Interviewer: The target is a bacterial TfoX N-terminal domain-containing protein.

Target sequence: MAPKHDGFRDFVLDQLNGLPGLTHRAMFGGYGLYCGRVFFGIIHKGRLYFKTNAATAPRYREREMKRFRPNAKQTLNTYYEVPVDVLEDAGELTIWAQQASNL

Starting nanobody, numbered sequentially along the chain: QVQLVESGGGLVQAGGSLRLSCAASGYTISTGLFGWYRQAPGKERELVAGILIEVDWIYYADSVKGRFTISRDNAKNTVYLQMNSLKPEDTAVYYCAAEFPGLGLPDYWGQGTQVTVSS

The predicted pose of the binder on its target:
Amino acid sequence: MAPKHDGFRDFVLDQLNGLPGLTHRAMFGGYGLYCGRVFFGIIHKGRLYFKTNAATAPRYREREMKRFRPNAKQTLNTYYEVPVDVLEDAGELTIWAQQASNL
Amino acid sequence: QVQLVESGGGLVQAGGSLRLSCAASGYTISTGLFGWYRQAPGKERELVAGILIEVDWIYYADSVKGRFTISRDNAKNTVYLQMNSLKPEDTAVYYCAAEFPGLGLPDYWGQGTQVTVSS
Repeated sequence: MAPKHDGFRDFVLDQLNGLPGLTHRAMFGGYGLYCGRVFFGIIHKGRLYFKTNAATAPRYREREMKRFRPNAKQTLNTYYEVPVDVLEDAGELTIWAQQASNL
Repeated sequence: QVQLVESGGGLVQAGGSLRLSCAASGYTISTGLFGWYRQAPGKERELVAGILIEVDWIYYADSVKGRFTISRDNAKNTVYLQMNSLKPEDTAVYYCAAEFPGLGLPDYWGQGTQVTVSS
């Protein structure tokens, strides 16, 4: 099936318009997000996930965000859903994206 | 220069199994977006299984879930597709494809390997 317009992808890309080096690539029914050569984010089924490490993951967990589960058998342990309040604030979203891309 | 070489295709009876291999050369597969595609005569090429190596994000098309398993062996620089419970409708040319977005390389495709499932 040819790709159709993806409003959520477009919203995320617009929110991250100020992130230097942002590119995206369609994959596996969603999109991978890159900053330069660094894979840092996932758009999948209307949700946005960022890469985390031990220092940054608590910020997601305290907001009760879940890890990315692309299917029933798999969880990507270091990718957490971005909270809605962050997603809807372009300035904050960009800060969180920059942190994820620098891990 | 990156090259992908598929092997493991052949003729098999319905219900049987085959294991396809995609050996990469010119690049170590510790990163990359790998996919197994298939194209039956008169049909469009479709992604049947994929893996983003960096994070082990794995994808299966609905038509093959539970029957096919993608895996990799970094020491052998090879990606595999284990195909079980094969059906005549799985008959196709199977292609391995790779993208290396973090390296600025173009997309690469193998030449394909024929899988024929007889009833």

Designer: All structures and binding effects here are computed rather than measured, so they could be mistaken.

Interviewer: The first candidate makes G50M and L52Y in the binder's CDR2. G50 grazes the target's F28, and L52 rests against its F39. What would you expect?

Designer: Much weaker binding, most likely. No reliable pose emerges, so the start remains the working design. Both changes add bulk and may crowd the interface, but their effects can't be separated.

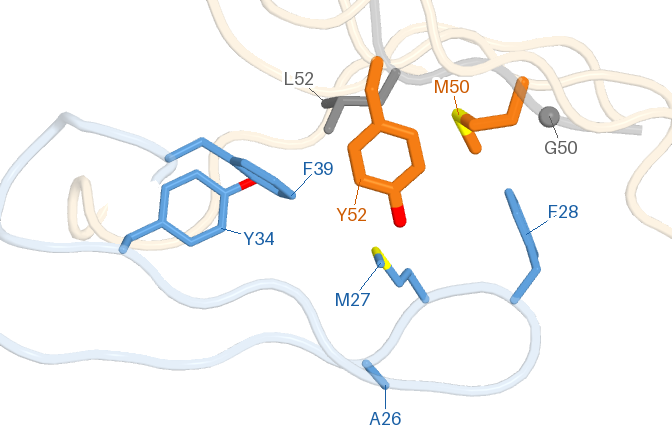
G50M and L52Y near target M27, F28 and F39, with old side chains gray, new ones orange and target residues blue. Only one of the repeated predictions is pictured each time, with dashes for its possible hydrogen bonds; only those that persist from model to model count as bonds in the text.

Interviewer: Next are D56I and Y59T, also in CDR2. D56 makes a backbone hydrogen bond to target Q74, and Y59 lies against target F28. Is this predicted to be the better binder?

Designer: No, it's predicted to be far worse. I56 keeps the hydrogen bond and T59 still reaches F28. Threonine may cover that ring poorly, or isoleucine may be unwelcome in place of a polar residue.

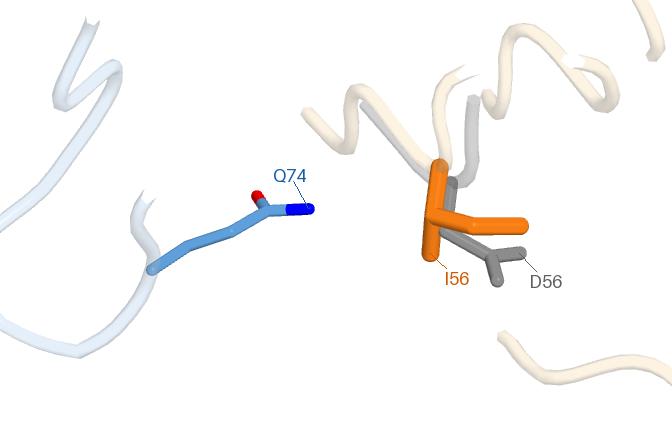
D56I beside target Q74.

Interviewer: I58 in CDR2 also has a backbone hydrogen bond to target Q74. Any binding penalty from I58L?

Designer: None predicted, and no bonus either, so I58 stays. Leucine keeps the bond and adds packing against Q74, while binder D107 loses its salt bridge to target R25. A backbone bond can plausibly tolerate such similar side chains.

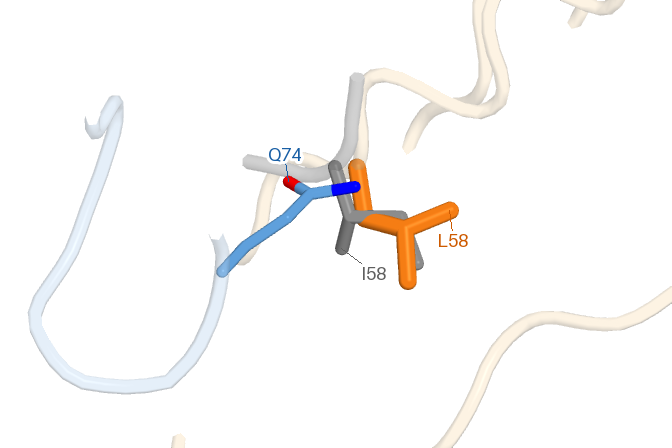
I58L beside target Q74.

Interviewer: Does Y59V alone, replacing the tyrosine on target F28, disrupt association?

Designer: Yes, severely, in the prediction. Valine still touches F28, but probably can't match the broad face of an aromatic ring. The binder's D107 salt bridge to target R25 also disappears.

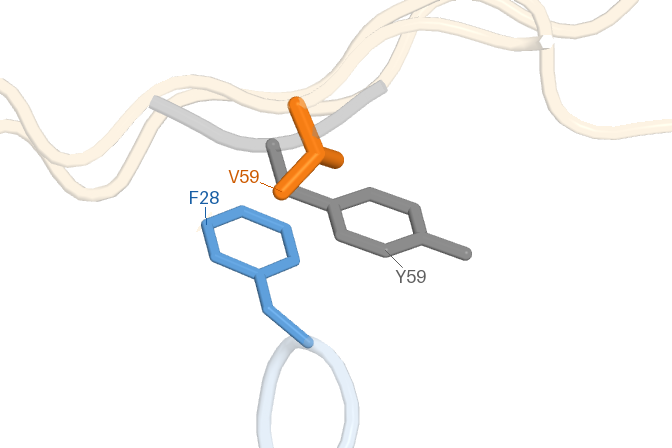
Y59V beside target F28.

Interviewer: Now I51V with D56N in CDR2. I51 has only slight contact with target F28, and D56 has its backbone bond to Q74. Is affinity expected to increase?

Designer: Yes, an increase is expected, and this becomes the working design. V51 still skims F28 and N56 keeps the bond, so the contacts don't explain the gain. One change trims a methyl group and the other removes a charge; either could matter.

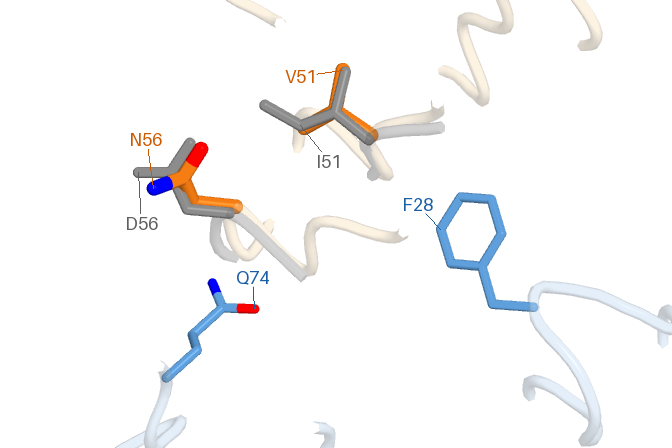
I51V and D56N with target F28 and Q74.

Interviewer: What would you expect from L33F and L52I? L33, in CDR1, packs against target M27 and F28, and L52 against target F39.

Designer: Far weaker binding, probably. F33 keeps F28 but loses M27, while I52 touches M27, F28 and F39. The binder's framework L47 also loses F28. The new shapes may fit this hydrophobic patch poorly, even though isoleucine reaches more of it.

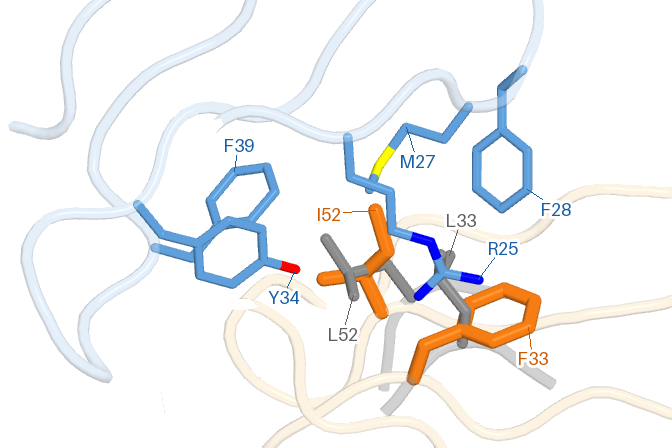
L33F and L52I near target M27, F28 and F39.

Interviewer: W57 in CDR2 nestles among the target's M27, F28, F39, I42, F68, P70 and L76. Is W57R predicted to bind better?

Designer: No, much worse, with no dependable pose predicted. Those neighbours are all nonpolar. Arginine likely fails to fill the space as the flat indole does, and it brings a charge that is costly to bury.

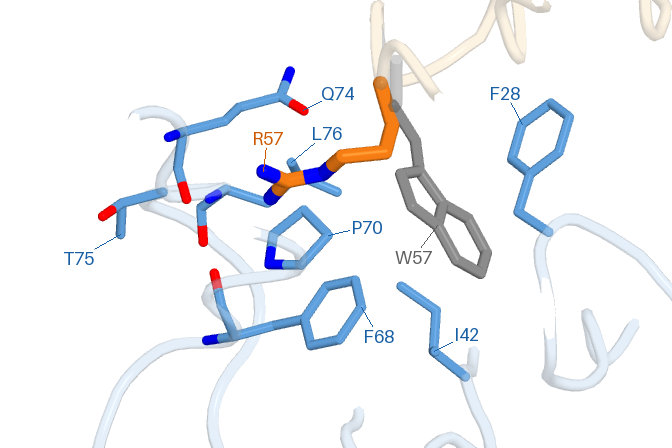
W57R laid onto the earlier design's pose, among target F28, I42, F68, P70 and L76.

Interviewer: Any penalty from W57S with Y59S, replacing both the tryptophan in that pocket and the tyrosine on target F28?

Designer: Yes, a large predicted penalty, and the binder can't be placed with confidence. Small, polar serines presumably leave the hydrophobic surface uncovered, though each one's share is unknown.

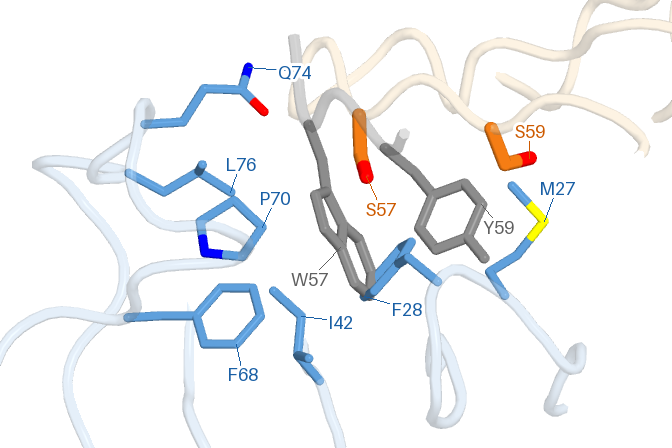
W57S and Y59S near target M27, F28, I42 and F68.

Interviewer: Does Y59L, putting leucine where tyrosine meets target F28, disrupt association?

Designer: Yes, modelled association suffers badly. L59 still contacts F28, and binder W57 even gains target H44. Taken with valine, this suggests that hydrophobicity alone is insufficient and that tyrosine's ring, or perhaps its hydroxyl, matters.

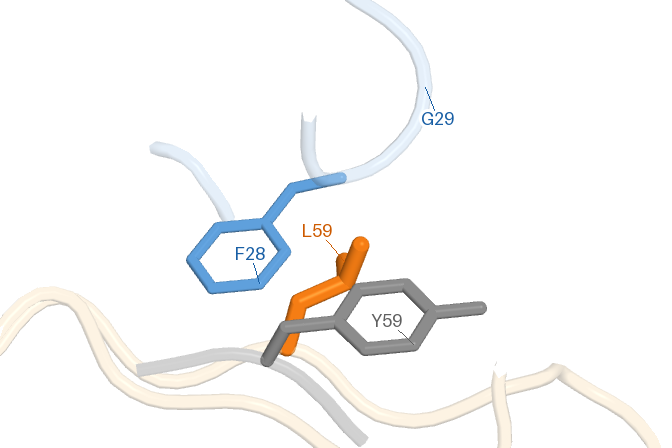
Y59L beside target F28 and G29.

Interviewer: Next, Y59R with P101R. Y59 sits on target F28, and P101, in CDR3, against target R25 and Y34. Is an increase in affinity expected?

Designer: No, a steep decrease is expected. R59 still meets F28, but R101 hardly reaches R25. Binder L52 gains target M27, and binder E54 gains packing on F39 and a hydrogen bond to Y34. Meanwhile binder L47 loses F28, and binder L103 loses target R37. Losing the tyrosine could be enough, and positive charge near R25 may add to the cost.

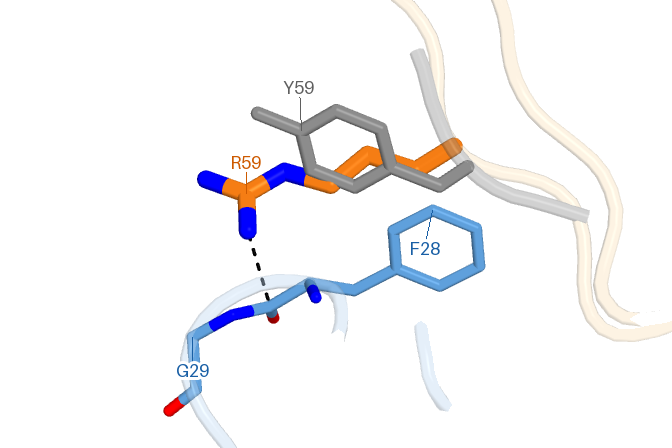
Y59R beside target F28 and G29.

Interviewer: What would you expect from I58L with E99Y? I58 has the backbone bond to target Q74. E99, in CDR3, lies against target R25 and forms a salt bridge with it.

Designer: Stronger binding, probably, and both changes enter the working design. L58 keeps its bond. Y99 gives up the salt bridge but packs against R25 and target Y34. Binder L33 gains R25, P101 shifts from R25 to target R37, and L103 loses R37. Since I58L alone looked neutral, tyrosine is the likelier cause: a ring can lie against both an arginine and another aromatic.

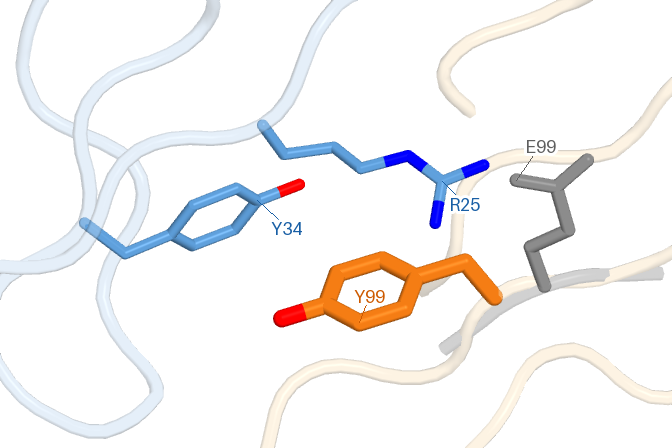
E99Y beside target R25 and Y34.

Interviewer: L58I reverses one of those changes, at the backbone bond to target Q74. Is it predicted to be the better binder?

Designer: No, it's predicted to be comparable, so L58 stays. The bond persists with isoleucine. This candidate effectively isolates E99Y, which supports crediting it with the preceding gain.

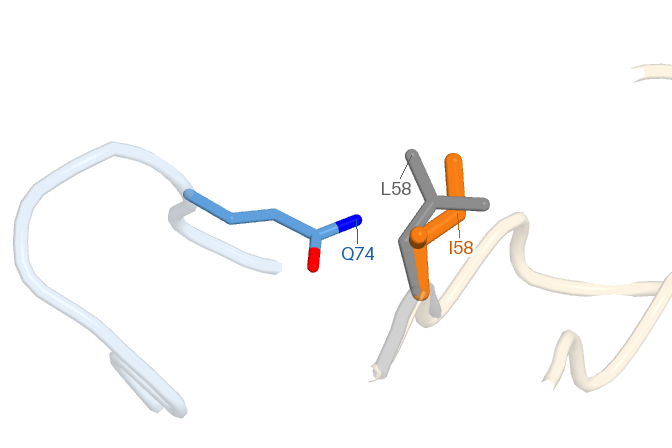
L58I beside target Q74.

Interviewer: Binder Y99 rests on target R25 and Y34. Any penalty from Y99W?

Designer: None; it's a predicted bonus, and W99 joins the working design. Tryptophan touches the same residues. Its larger ring system may cover them more fully and interact more favorably with the arginine's positive charge.

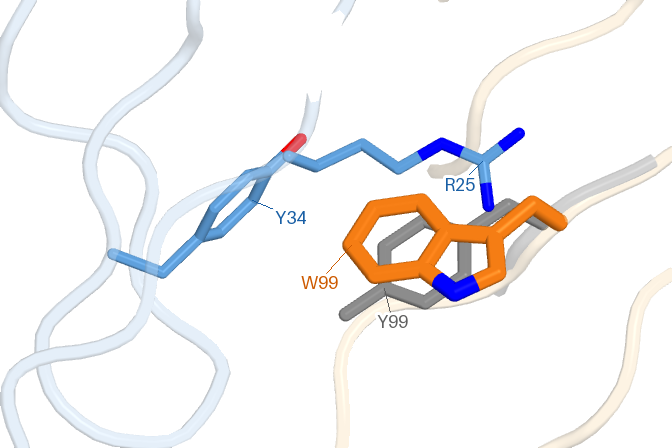
Y99W beside target R25 and Y34.

Interviewer: L33 now contacts target R25, M27 and F28, while L58 has the backbone bond to Q74. Do L33I and L58V together disrupt association?

Designer: Yes, the predicted disruption is large. I33 retains only M27, whereas V58 keeps its bond. That points toward position 33, where branching near the backbone may spoil the fit, but neither change appears alone.

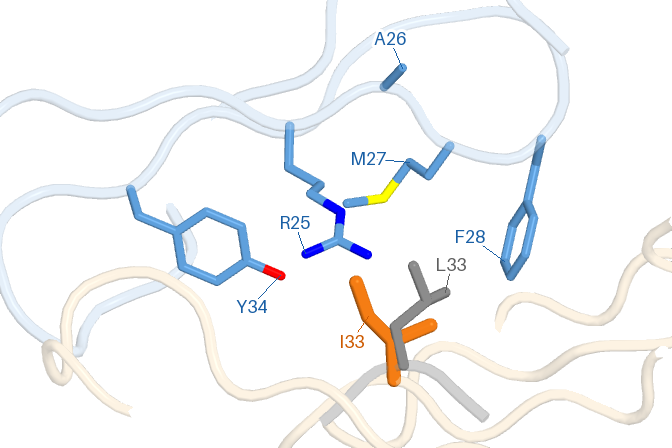
L33I near target R25, M27 and F28.

Interviewer: Are G50V and P101Y expected to increase affinity? G50 just brushes target F28, and P101 sits against target Y34 and R37.

Designer: No, a sharp decrease is expected, and no convincing pose is found. Position 50 may lack room for a side chain, which would fit the methionine candidate too. Replacing proline could also reshape CDR3, so the cause stays open.

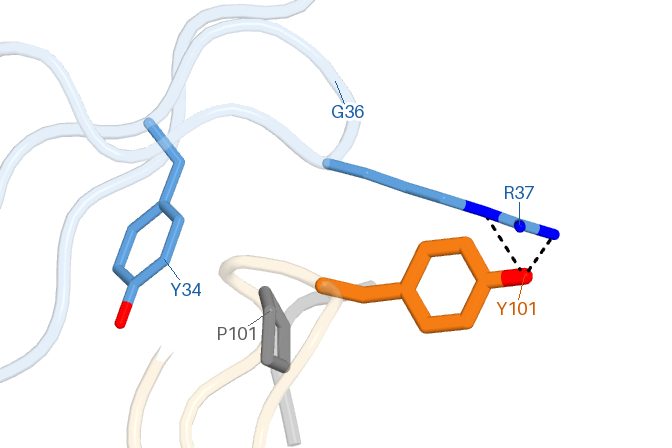
P101Y near target Y34, G36 and R37.

Interviewer: What would you expect from L58G with P101I? L58 has its backbone bond to target Q74, and P101 meets target Y34 and R37.

Designer: Much weaker binding, likely, again without a trustworthy pose. Introducing glycine and removing proline both free the backbone, which could loosen the two loops.

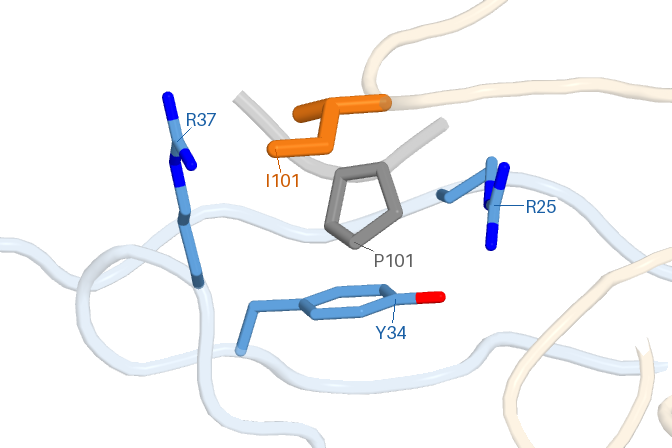
P101I near target R25, Y34 and R37.

Interviewer: Which design comes out best overall?

Designer: The one carrying I51V, D56N, I58L and E99W. It has a confidently modelled interface and is predicted to bind far better than the start.

Final sequence: QVQLVESGGGLVQAGGSLRLSCAASGYTISTGLFGWYRQAPGKERELVAGVLIEVNWLYYADSVKGRFTISRDNAKNTVYLQMNSLKPEDTAVYYCAAWFPGLGLPDYWGQGTQVTVSS

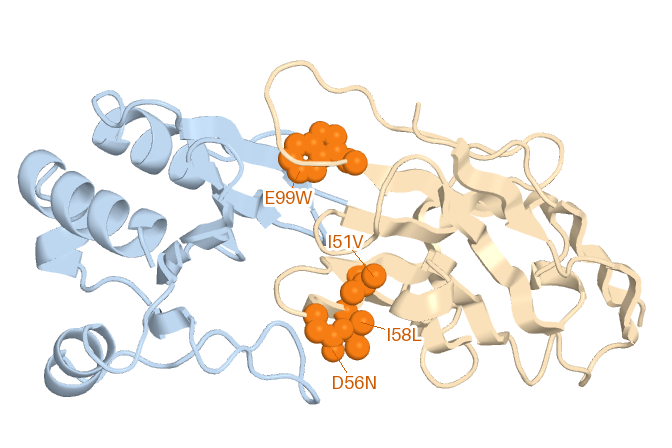
The final complex, with the target pale blue, the binder pale orange and side chains that differ from the start as orange spheres.

Interviewer: So what does this target want from a binder?

Designer: The predictions favor aromatic side chains at the main contacts. Binder W57 fills the pocket formed by target M27, F28, I42, H44, F68, P70 and L76, and Y59 covers F28. At position 99, facing target R25 and Y34, tryptophan is favored over tyrosine, and tyrosine over glutamate, while binder D107 supplies a salt bridge to R25.

Around these, the binder's L33, L47, L52 and V55 provide hydrophobic packing. Positions 56 and 58 make backbone hydrogen bonds to target Q74. Asparagine at 56 is favored in combination with V51, and leucine or isoleucine serves equally at 58.

The predictions argue against arginine at 57 and against trading Y59 for an aliphatic side chain. They also discourage enlarging G50 or replacing L33, L52 or P101, though that evidence comes only from paired changes.